A binder for this site on a eukaryotic PABS domain-containing protein had to solve two chemical problems at once: cover a helical face that mixes oily and polar side chains, and satisfy the backbone hydrogen-bonding groups along a neighbouring strand. All structures here were generated by modelling, and the effects on binding were predicted from those interfaces rather than measured.

Target sequence: MWPGQAMTLKVNQILHHEKSKYQDVLVFESSDHGTVLVLDNVIQCTERDEFSYQEMITHLAMNSHPNPKSVLVIGGGDGGVLREVVKHDTVESAILCDIDEAVIRVSKKYLPGMSISFQHPSVQTHIGDGFKFLADRKNEFDVIITDSSDPEGPAETLFQKPYFELLFGALKEGGVITTQGCTHCPSSFTL

Starting 64-residue minibinder: MSLYEKVLEVIKEFLIKKGRYELLEKEDDDDDDDFYYLYFKDKNGRKWVVEISKKGFIKVKFEN

Predicted starting complex, target first:
Amino acid sequence: MWPGQAMTLKVNQILHHEKSKYQDVLVFESSDHGTVLVLDNVIQCTERDEFSYQEMITHLAMNSHPNPKSVLVIGGGDGGVLREVVKHDTVESAILCDIDEAVIRVSKKYLPGMSISFQHPSVQTHIGDGFKFLADRKNEFDVIITDSSDPEGPAETLFQKPYFELLFGALKEGGVITTQGCTHCPSSFTL
Amino acid sequence: MSLYEKVLEVIKEFLIKKGRYELLEKEDDDDDDDFYYLYFKDKNGRKWVVEISKKGFIKVKFEN
């Protein structure tokens, strides 16, 4: 969100609403932002504005690595990060790990501009808990892109530190981790 | 090269040359867990902070 602004979206039509095993999944058509994905009442992405987040979180890390072949994306079930990852012709394996299959399925139906990425031949999808996925993987990835708290930030929590240790352990030498910092503010969301 | 120097090189080659982003400001902090901060604006006017840890990770967030 920009300083001093609240995002207000006009709902033209609800396209999908389901309670998955893990979260409430809502998709609606907005008047000014295209199709919008909402998880547990928090806007995750809009078709108009998703590009900048996806490009930034992906390409800074990918282009900072001299030859990224193996990439892990944790979360990002809309496929936007994955779309940006596979633009790099060095990529031989891109794994997306998301706990909620509903997000992937819904995104394939309603967010083709992002979810087209799932059709790329280098891509594998793993439905599961990211913490468990990482638990026995060491020195496997050149780049890892995930949503988590900063272990060295102003507010470090016990739940985030073991996760970050697993992330660093799963990196190959010279590997790069990128994390998502800020989500959309829930108070600015209106159905 | 440090992660910060790599990211600065990417900024020059990828973001500025392609014209979709504008680097607004860069700054160092002065504490023991030094971070580098890069501030951007995208073509839709959205502002970004990229935080680069000297311990080897990048954090991307919107500036509120």

At the start, the binder's helix lay against target Met56, His59, Leu60, Asn63 and Ser64, and its fourth strand paired with the target backbone from Ile177 to Gly181. Its middle strands and nearby loops reached target Asp49 to Tyr53, while binder Arg20 formed a salt bridge with target Glu55. Every substitution below was in the binder.

## Design 1

V7N, F14N and K59H gave a predicted loss relative to the start. Binder Val7 had grazed target Leu60 and Ser64, Phe14 had rested on target His59, and Lys59 on target Gly181. The variant could not be placed reliably. Asparagine is polar and a poor helix former, so it may have weakened the helix's oily face.

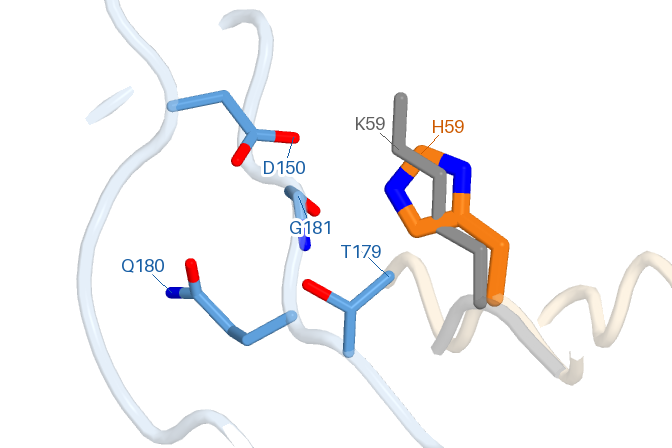
K59H beside target Thr179, Gln180 and Gly181, with the old side chain gray, the new one orange and target residues blue. Each close-up shows one of several predicted models, with close polar atoms joined by dashes; only those that persist from model to model count as bonds in the text.

## Design 2

With F14Y, F57L and K61E, predicted affinity was essentially unchanged, and the start remained the running best. Binder Tyr14 left target His59 and only brushed Asn63. Leu57 gave up the target's Phe164 and Phe168 rings but kept Ile177 and added Thr179. Glu61 met target Gly181 as lysine had. Neither the aromatic contacts nor that positive charge appeared essential.

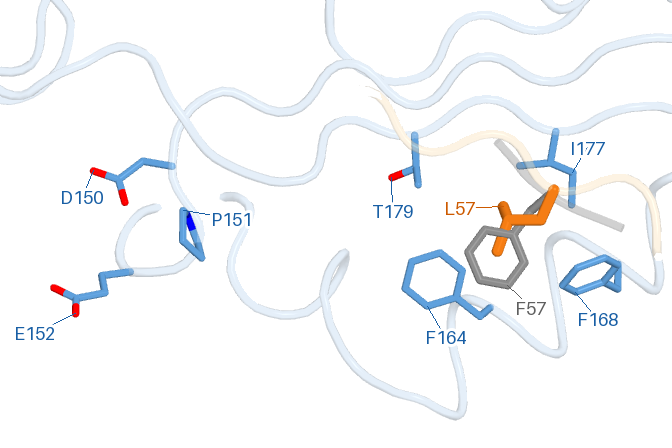
F57L among target Phe164, Phe168, Ile177 and Thr179.

## Design 3

N44Y with S53I was expected to reduce affinity. In a binder loop, Asn44 had hydrogen-bonded to target Asp49 and leaned on Phe51, whereas binder Ser53, on the third strand, had no lasting partner. The new contacts were uncertain, but a bulky tyrosine may have been unable to reproduce asparagine's short polar link.

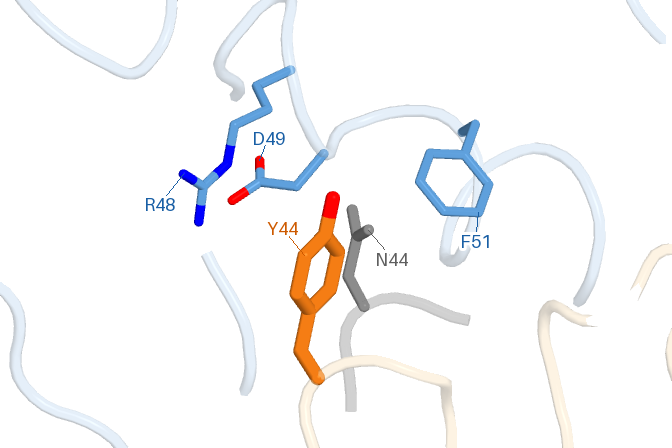
N44Y near target Arg48, Asp49 and Phe51.

## Design 4

Combining N44W and G56I led to a predicted loss. Another large ring replaced the binder's hydrogen-bond partner for target Asp49, and a branched side chain replaced a loop glycine that had skimmed target Phe168 and Ile177. No dependable arrangement emerged. Glycine and asparagine both accommodate unusual backbone angles, so either substitution could have strained its loop.

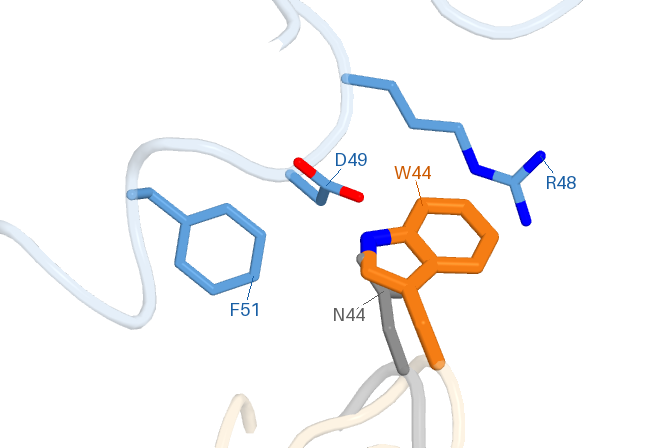
N44W alongside target Arg48, Asp49 and Phe51.

## Design 5

K43W, K55H and V60E produced a large predicted loss. The binder's loop residues Lys43 and Lys55 had met target Phe51 and, faintly, Phe168. Binder Val60 had nestled against target Met56 and Ile57 while its backbone bonded to Thr179 and Gly181. Burying a carboxylate there seemed the likeliest cost, although the complex could not be modelled with confidence.

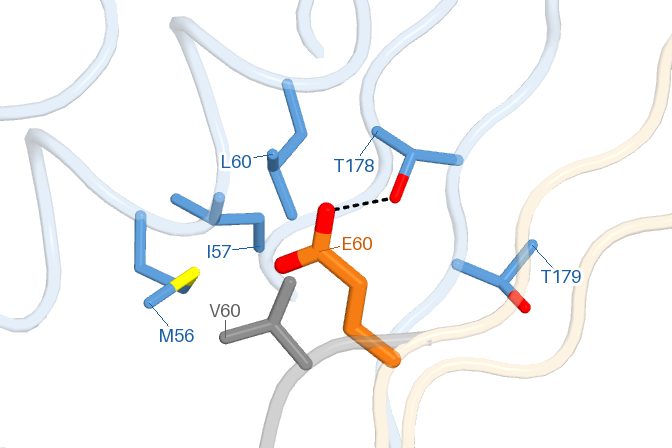
V60E with target Met56, Ile57, Leu60 and Thr179.

## Design 6

The pair L3A and G45Q was expected to reduce affinity. Leu3, in the binder helix, had only light contact with target Ser64 and Val176, and Gly45, on the third strand, had no persistent contact. The variant's placement was unclear, and these sparse contacts did not explain the result.

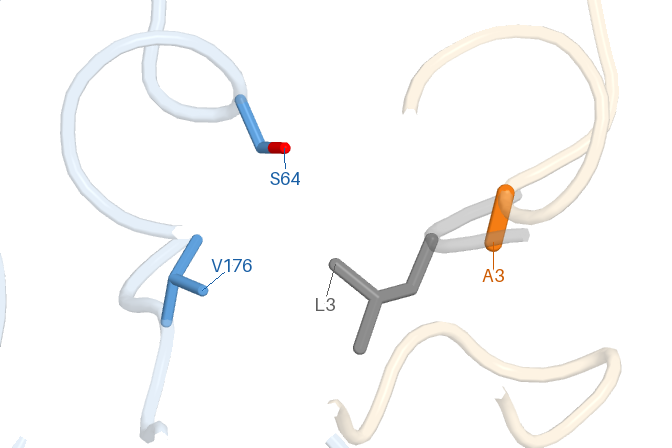
L3A next to target Ser64 and Val176.

## Design 7

V10T and L15F brought a predicted gain, and both were carried forward in the new running best. In the binder helix, Thr10 retained valine's contacts with target Leu60 and Asn63, offering a similar shape with more polarity. Leu15 had reached only target Met56, whereas Phe15 spread across Glu55, Met56, His59 and Leu60. The broader ring plausibly covered this helical face better, though neither substitution was tested alone.

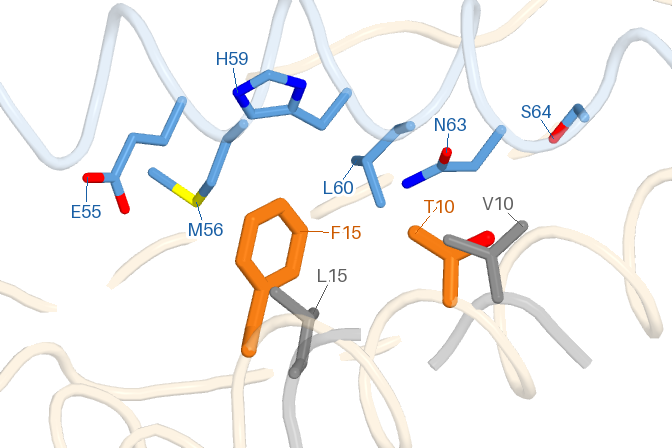
V10T and L15F facing target Glu55, Met56, His59, Leu60 and Asn63.

## Design 8

I58A, K59R and F62L were expected to reduce affinity sharply against the new running best. All lay on the binder's fourth strand. Ile58 had pressed against target Leu60 and Thr178 while pairing with the backbone of Ile177 and Thr179. Lys59 had met target Thr179 and Gly181, and Phe62 target Pro186. No reliable complex resulted, perhaps because alanine removed the oily bulk supporting the paired strand.

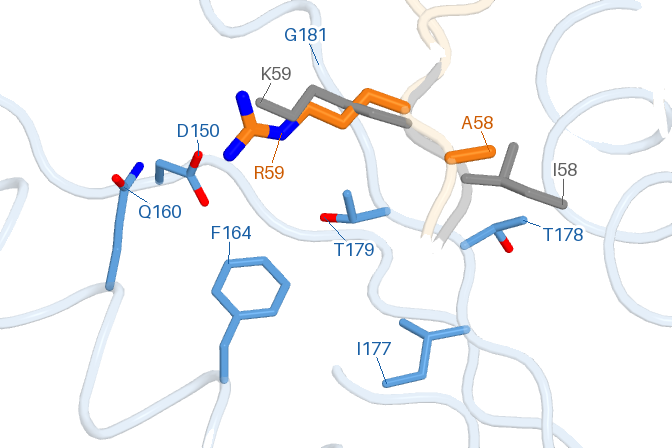
I58A and K59R beside target Ile177, Thr178, Thr179 and Gly181.

## Design 9

For R20W and N64L, the outcome was a predicted loss. Binder Arg20 had touched target Phe51 and formed the salt bridge to Glu55, and the terminal Asn64 had brushed target Met1. Neither replacement held a contact. Elsewhere, binder Tyr21 and Asp42 lost hydrogen bonds to target Glu55 and Ser52. New contacts, including binder Lys6 with the target Ser64 backbone, apparently did not compensate. The missing charge pair was a plausible cause.

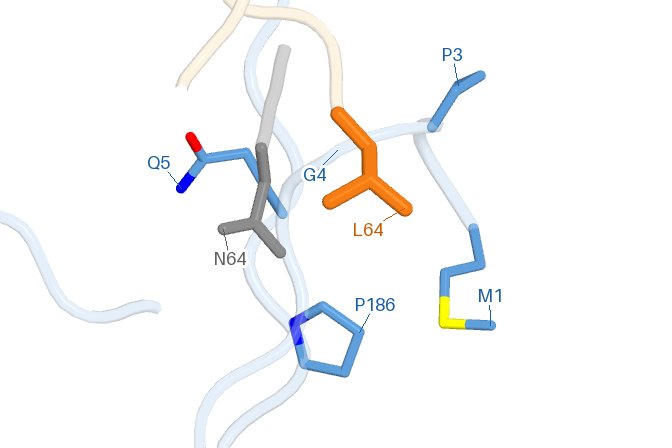
N64L near target Met1, Pro3 and Pro186.

## Design 10

T10E, I58M and V60Q resulted in a large predicted loss. Binder Thr10 and Ile58 had both contacted target Leu60, and Val60 had sat against target Met56. The new geometry was unresolved. Each compact, beta-branched residue became longer and more flexible, and glutamate and glutamine added polarity, probably a poor match for this oily surface.

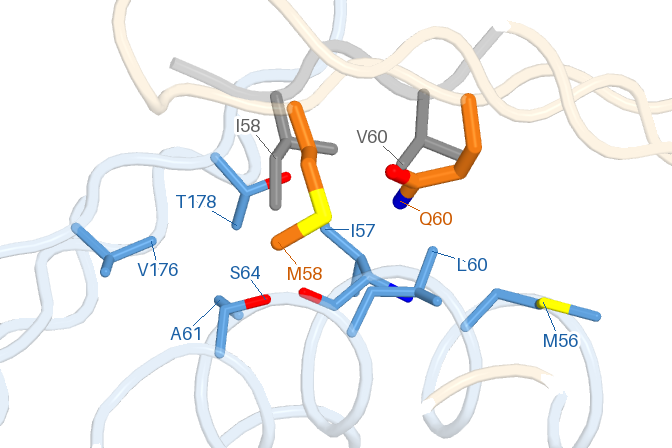
I58M and V60Q among target Met56, Ile57, Leu60 and Thr178.

## Design 11

Together, T10F, R20L and N64S were expected to reduce affinity greatly. Binder Phe10 kept target Leu60 and Asn63 and added His59, but binder Phe14 and Phe15 lost that histidine, and Phe15 also lost target Leu60. The new ring may have crowded its neighbours. Leu20 and Ser64 found no stable partners, so the bridge to target Glu55 vanished again. Binder Glu51 also approached the like-charged target Glu152. These changes seemed to outweigh a new backbone bond between binder Gly56 and target Ile177.

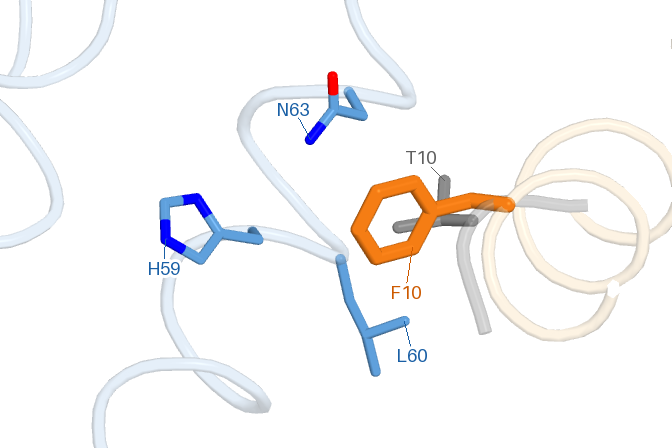
T10F with target His59, Leu60 and Asn63.

## Design 12

V7Y, D42F and W48K gave a large predicted loss. On the binder's middle strands, Asp42 had hydrogen-bonded to target Ser52, and Trp48 had covered target Ser52, Tyr53 and Met56. The model left the variant's position in doubt. Lysine probably could not replace the broad indole surface, phenylalanine could not supply the hydrogen bond, and tyrosine may have been too bulky where Val7 had skirted target Leu60.

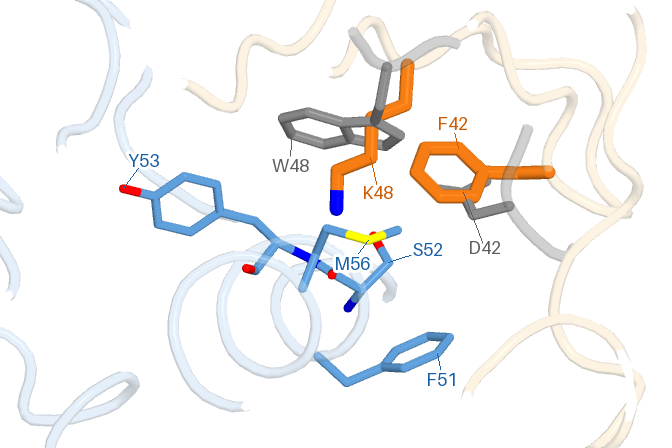
W48K and D42F beside target Phe51, Ser52, Tyr53 and Met56.

## Design 13

Y21L, K59G and K61R were expected to enhance affinity greatly, and all three passed into the running best. On the binder's first strand, Leu21 kept target Met56 but shed tyrosine's contacts with Phe51 and Ser52 and its hydrogen bond to Glu55. On the fourth strand, Gly59 only grazed target Thr179 and Gly181, while Arg61 extended beyond target Gly181 to Cys182 and Thr183.

Elsewhere, binder Lys6 and Gly56 gained hydrogen bonds to the target backbone at Ser64 and Ile177, and Val7 settled on target Leu60. Binder Phe14 and Phe15 left target His59, and Phe15 also left target Leu60. The binder may have reseated with longer strand pairing, but no single substitution could be credited.

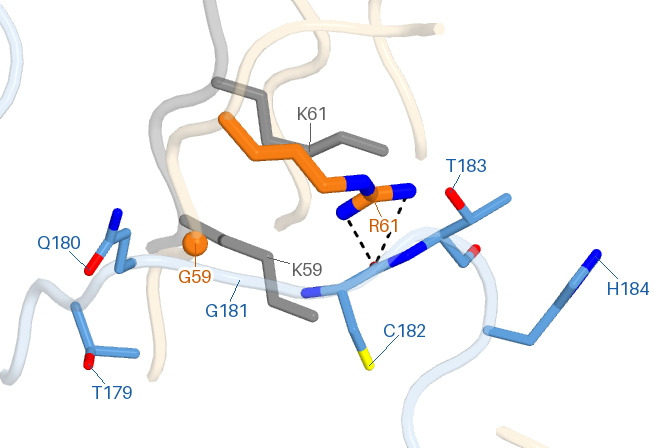
K61R and K59G along target Thr179, Gly181, Cys182 and Thr183.

## Design 14

K12E, G59M and R61E left predicted affinity about level and were not kept. Binder position 12, in the helix, stayed out of contact. Met59 lay more fully against target Thr179 and Gly181, while Glu61 kept target Gly181 but lost Cys182 and Thr183. Binder Phe57 and Phe62 picked up target Ile177 and Trp2. Barring compensation, the previous predicted gain did not seem to require glycine or arginine specifically.

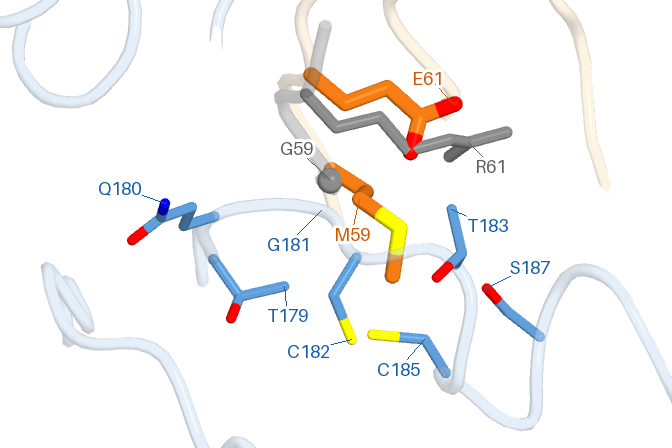
R61E and G59M near target Thr179, Gly181, Cys182 and Thr183.

## Design 15

With F15V, E51I and I58L came a large predicted loss. Binder Phe15 had covered target Glu55 and Met56, Glu51 had brushed target Cys182, and Ile58 had fitted against target Leu60, Val176 and Thr178. The new contacts could not be assigned. Valine may have been too short to stand in for the ring, and leucine lacks the beta branching that suits isoleucine to a strand.

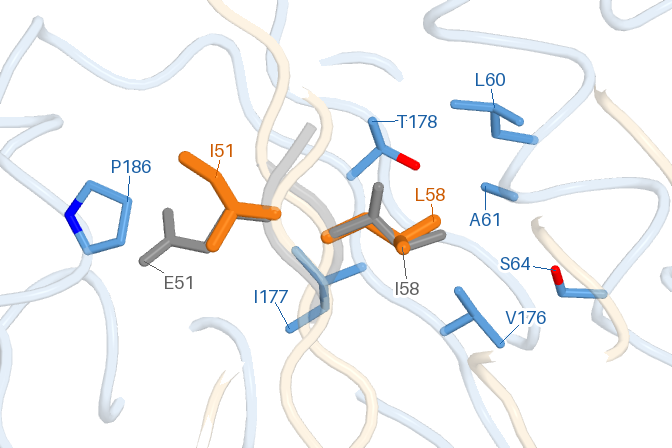
I58L and E51I with target Leu60, Val176, Thr178 and Pro186.

## Design 16

T10L, F35I and E51M were expected to reduce affinity substantially. Binder Leu10 kept threonine's contacts with target Leu60 and Asn63. On the middle strands, Ile35 reached target Phe189 and Thr190, where phenylalanine had made no steady contact, and Met51 traded a faint touch on target Cys182 for Phe189. Binder Val50, however, lost target Leu60. The added peripheral contacts may have come at the expense of central packing, though this hardly explained the size of the effect.

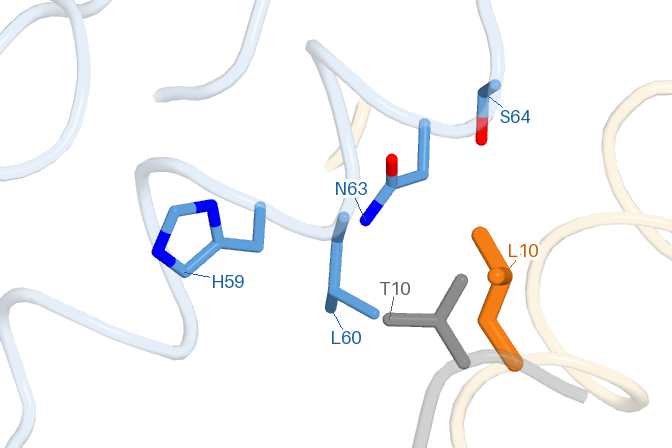
T10L facing target His59, Leu60, Asn63 and Ser64.

## What the predictions favored

Design 13 was the overall best, a large predicted gain over the start, carrying V10T, L15F, Y21L, K59G and K61R.

Final sequence: MSLYEKVLETIKEFFIKKGRLELLEKEDDDDDDDFYYLYFKDKNGRKWVVEISKKGFIGVRFEN

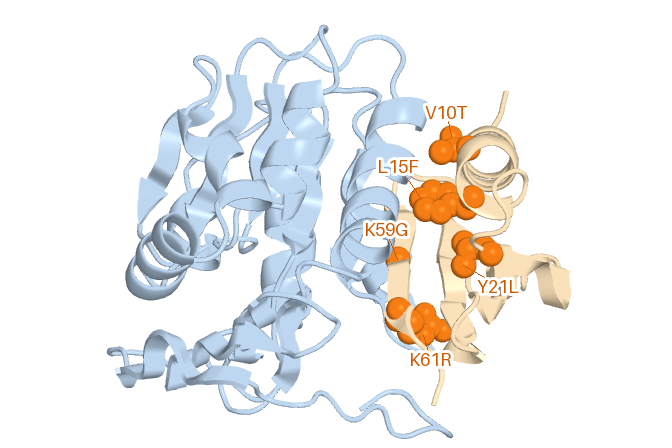
The whole final complex, with the target pale blue, the binder pale orange and side chains that differ from the start as orange spheres.

Because substitutions always came in groups, preferences at single positions remained inferences. The predictions favored backbone pairing of binder Gly56, Ile58 and Val60 with target Ile177, Thr179 and Gly181, with oily, beta-branched side chains at binder positions 58 and 60. They also favored nonpolar cover for target Met56 and Leu60, supplied by binder Val7, Ile11, Leu21, Val50 and the rings of Phe15 and Trp48. A compact residue at binder position 10 and a positive Arg20 opposite target Glu55 completed the pattern, while binder positions 57, 59 and 61 tolerated variety.

The binder changes to avoid were those that accompanied predicted losses: polar or charged residues at 60, replacement of Ile58 or Trp48, long or bulky side chains at 10, a small one at 15, bulk at loop positions 44 and 56, and removal of the Arg20 salt bridge.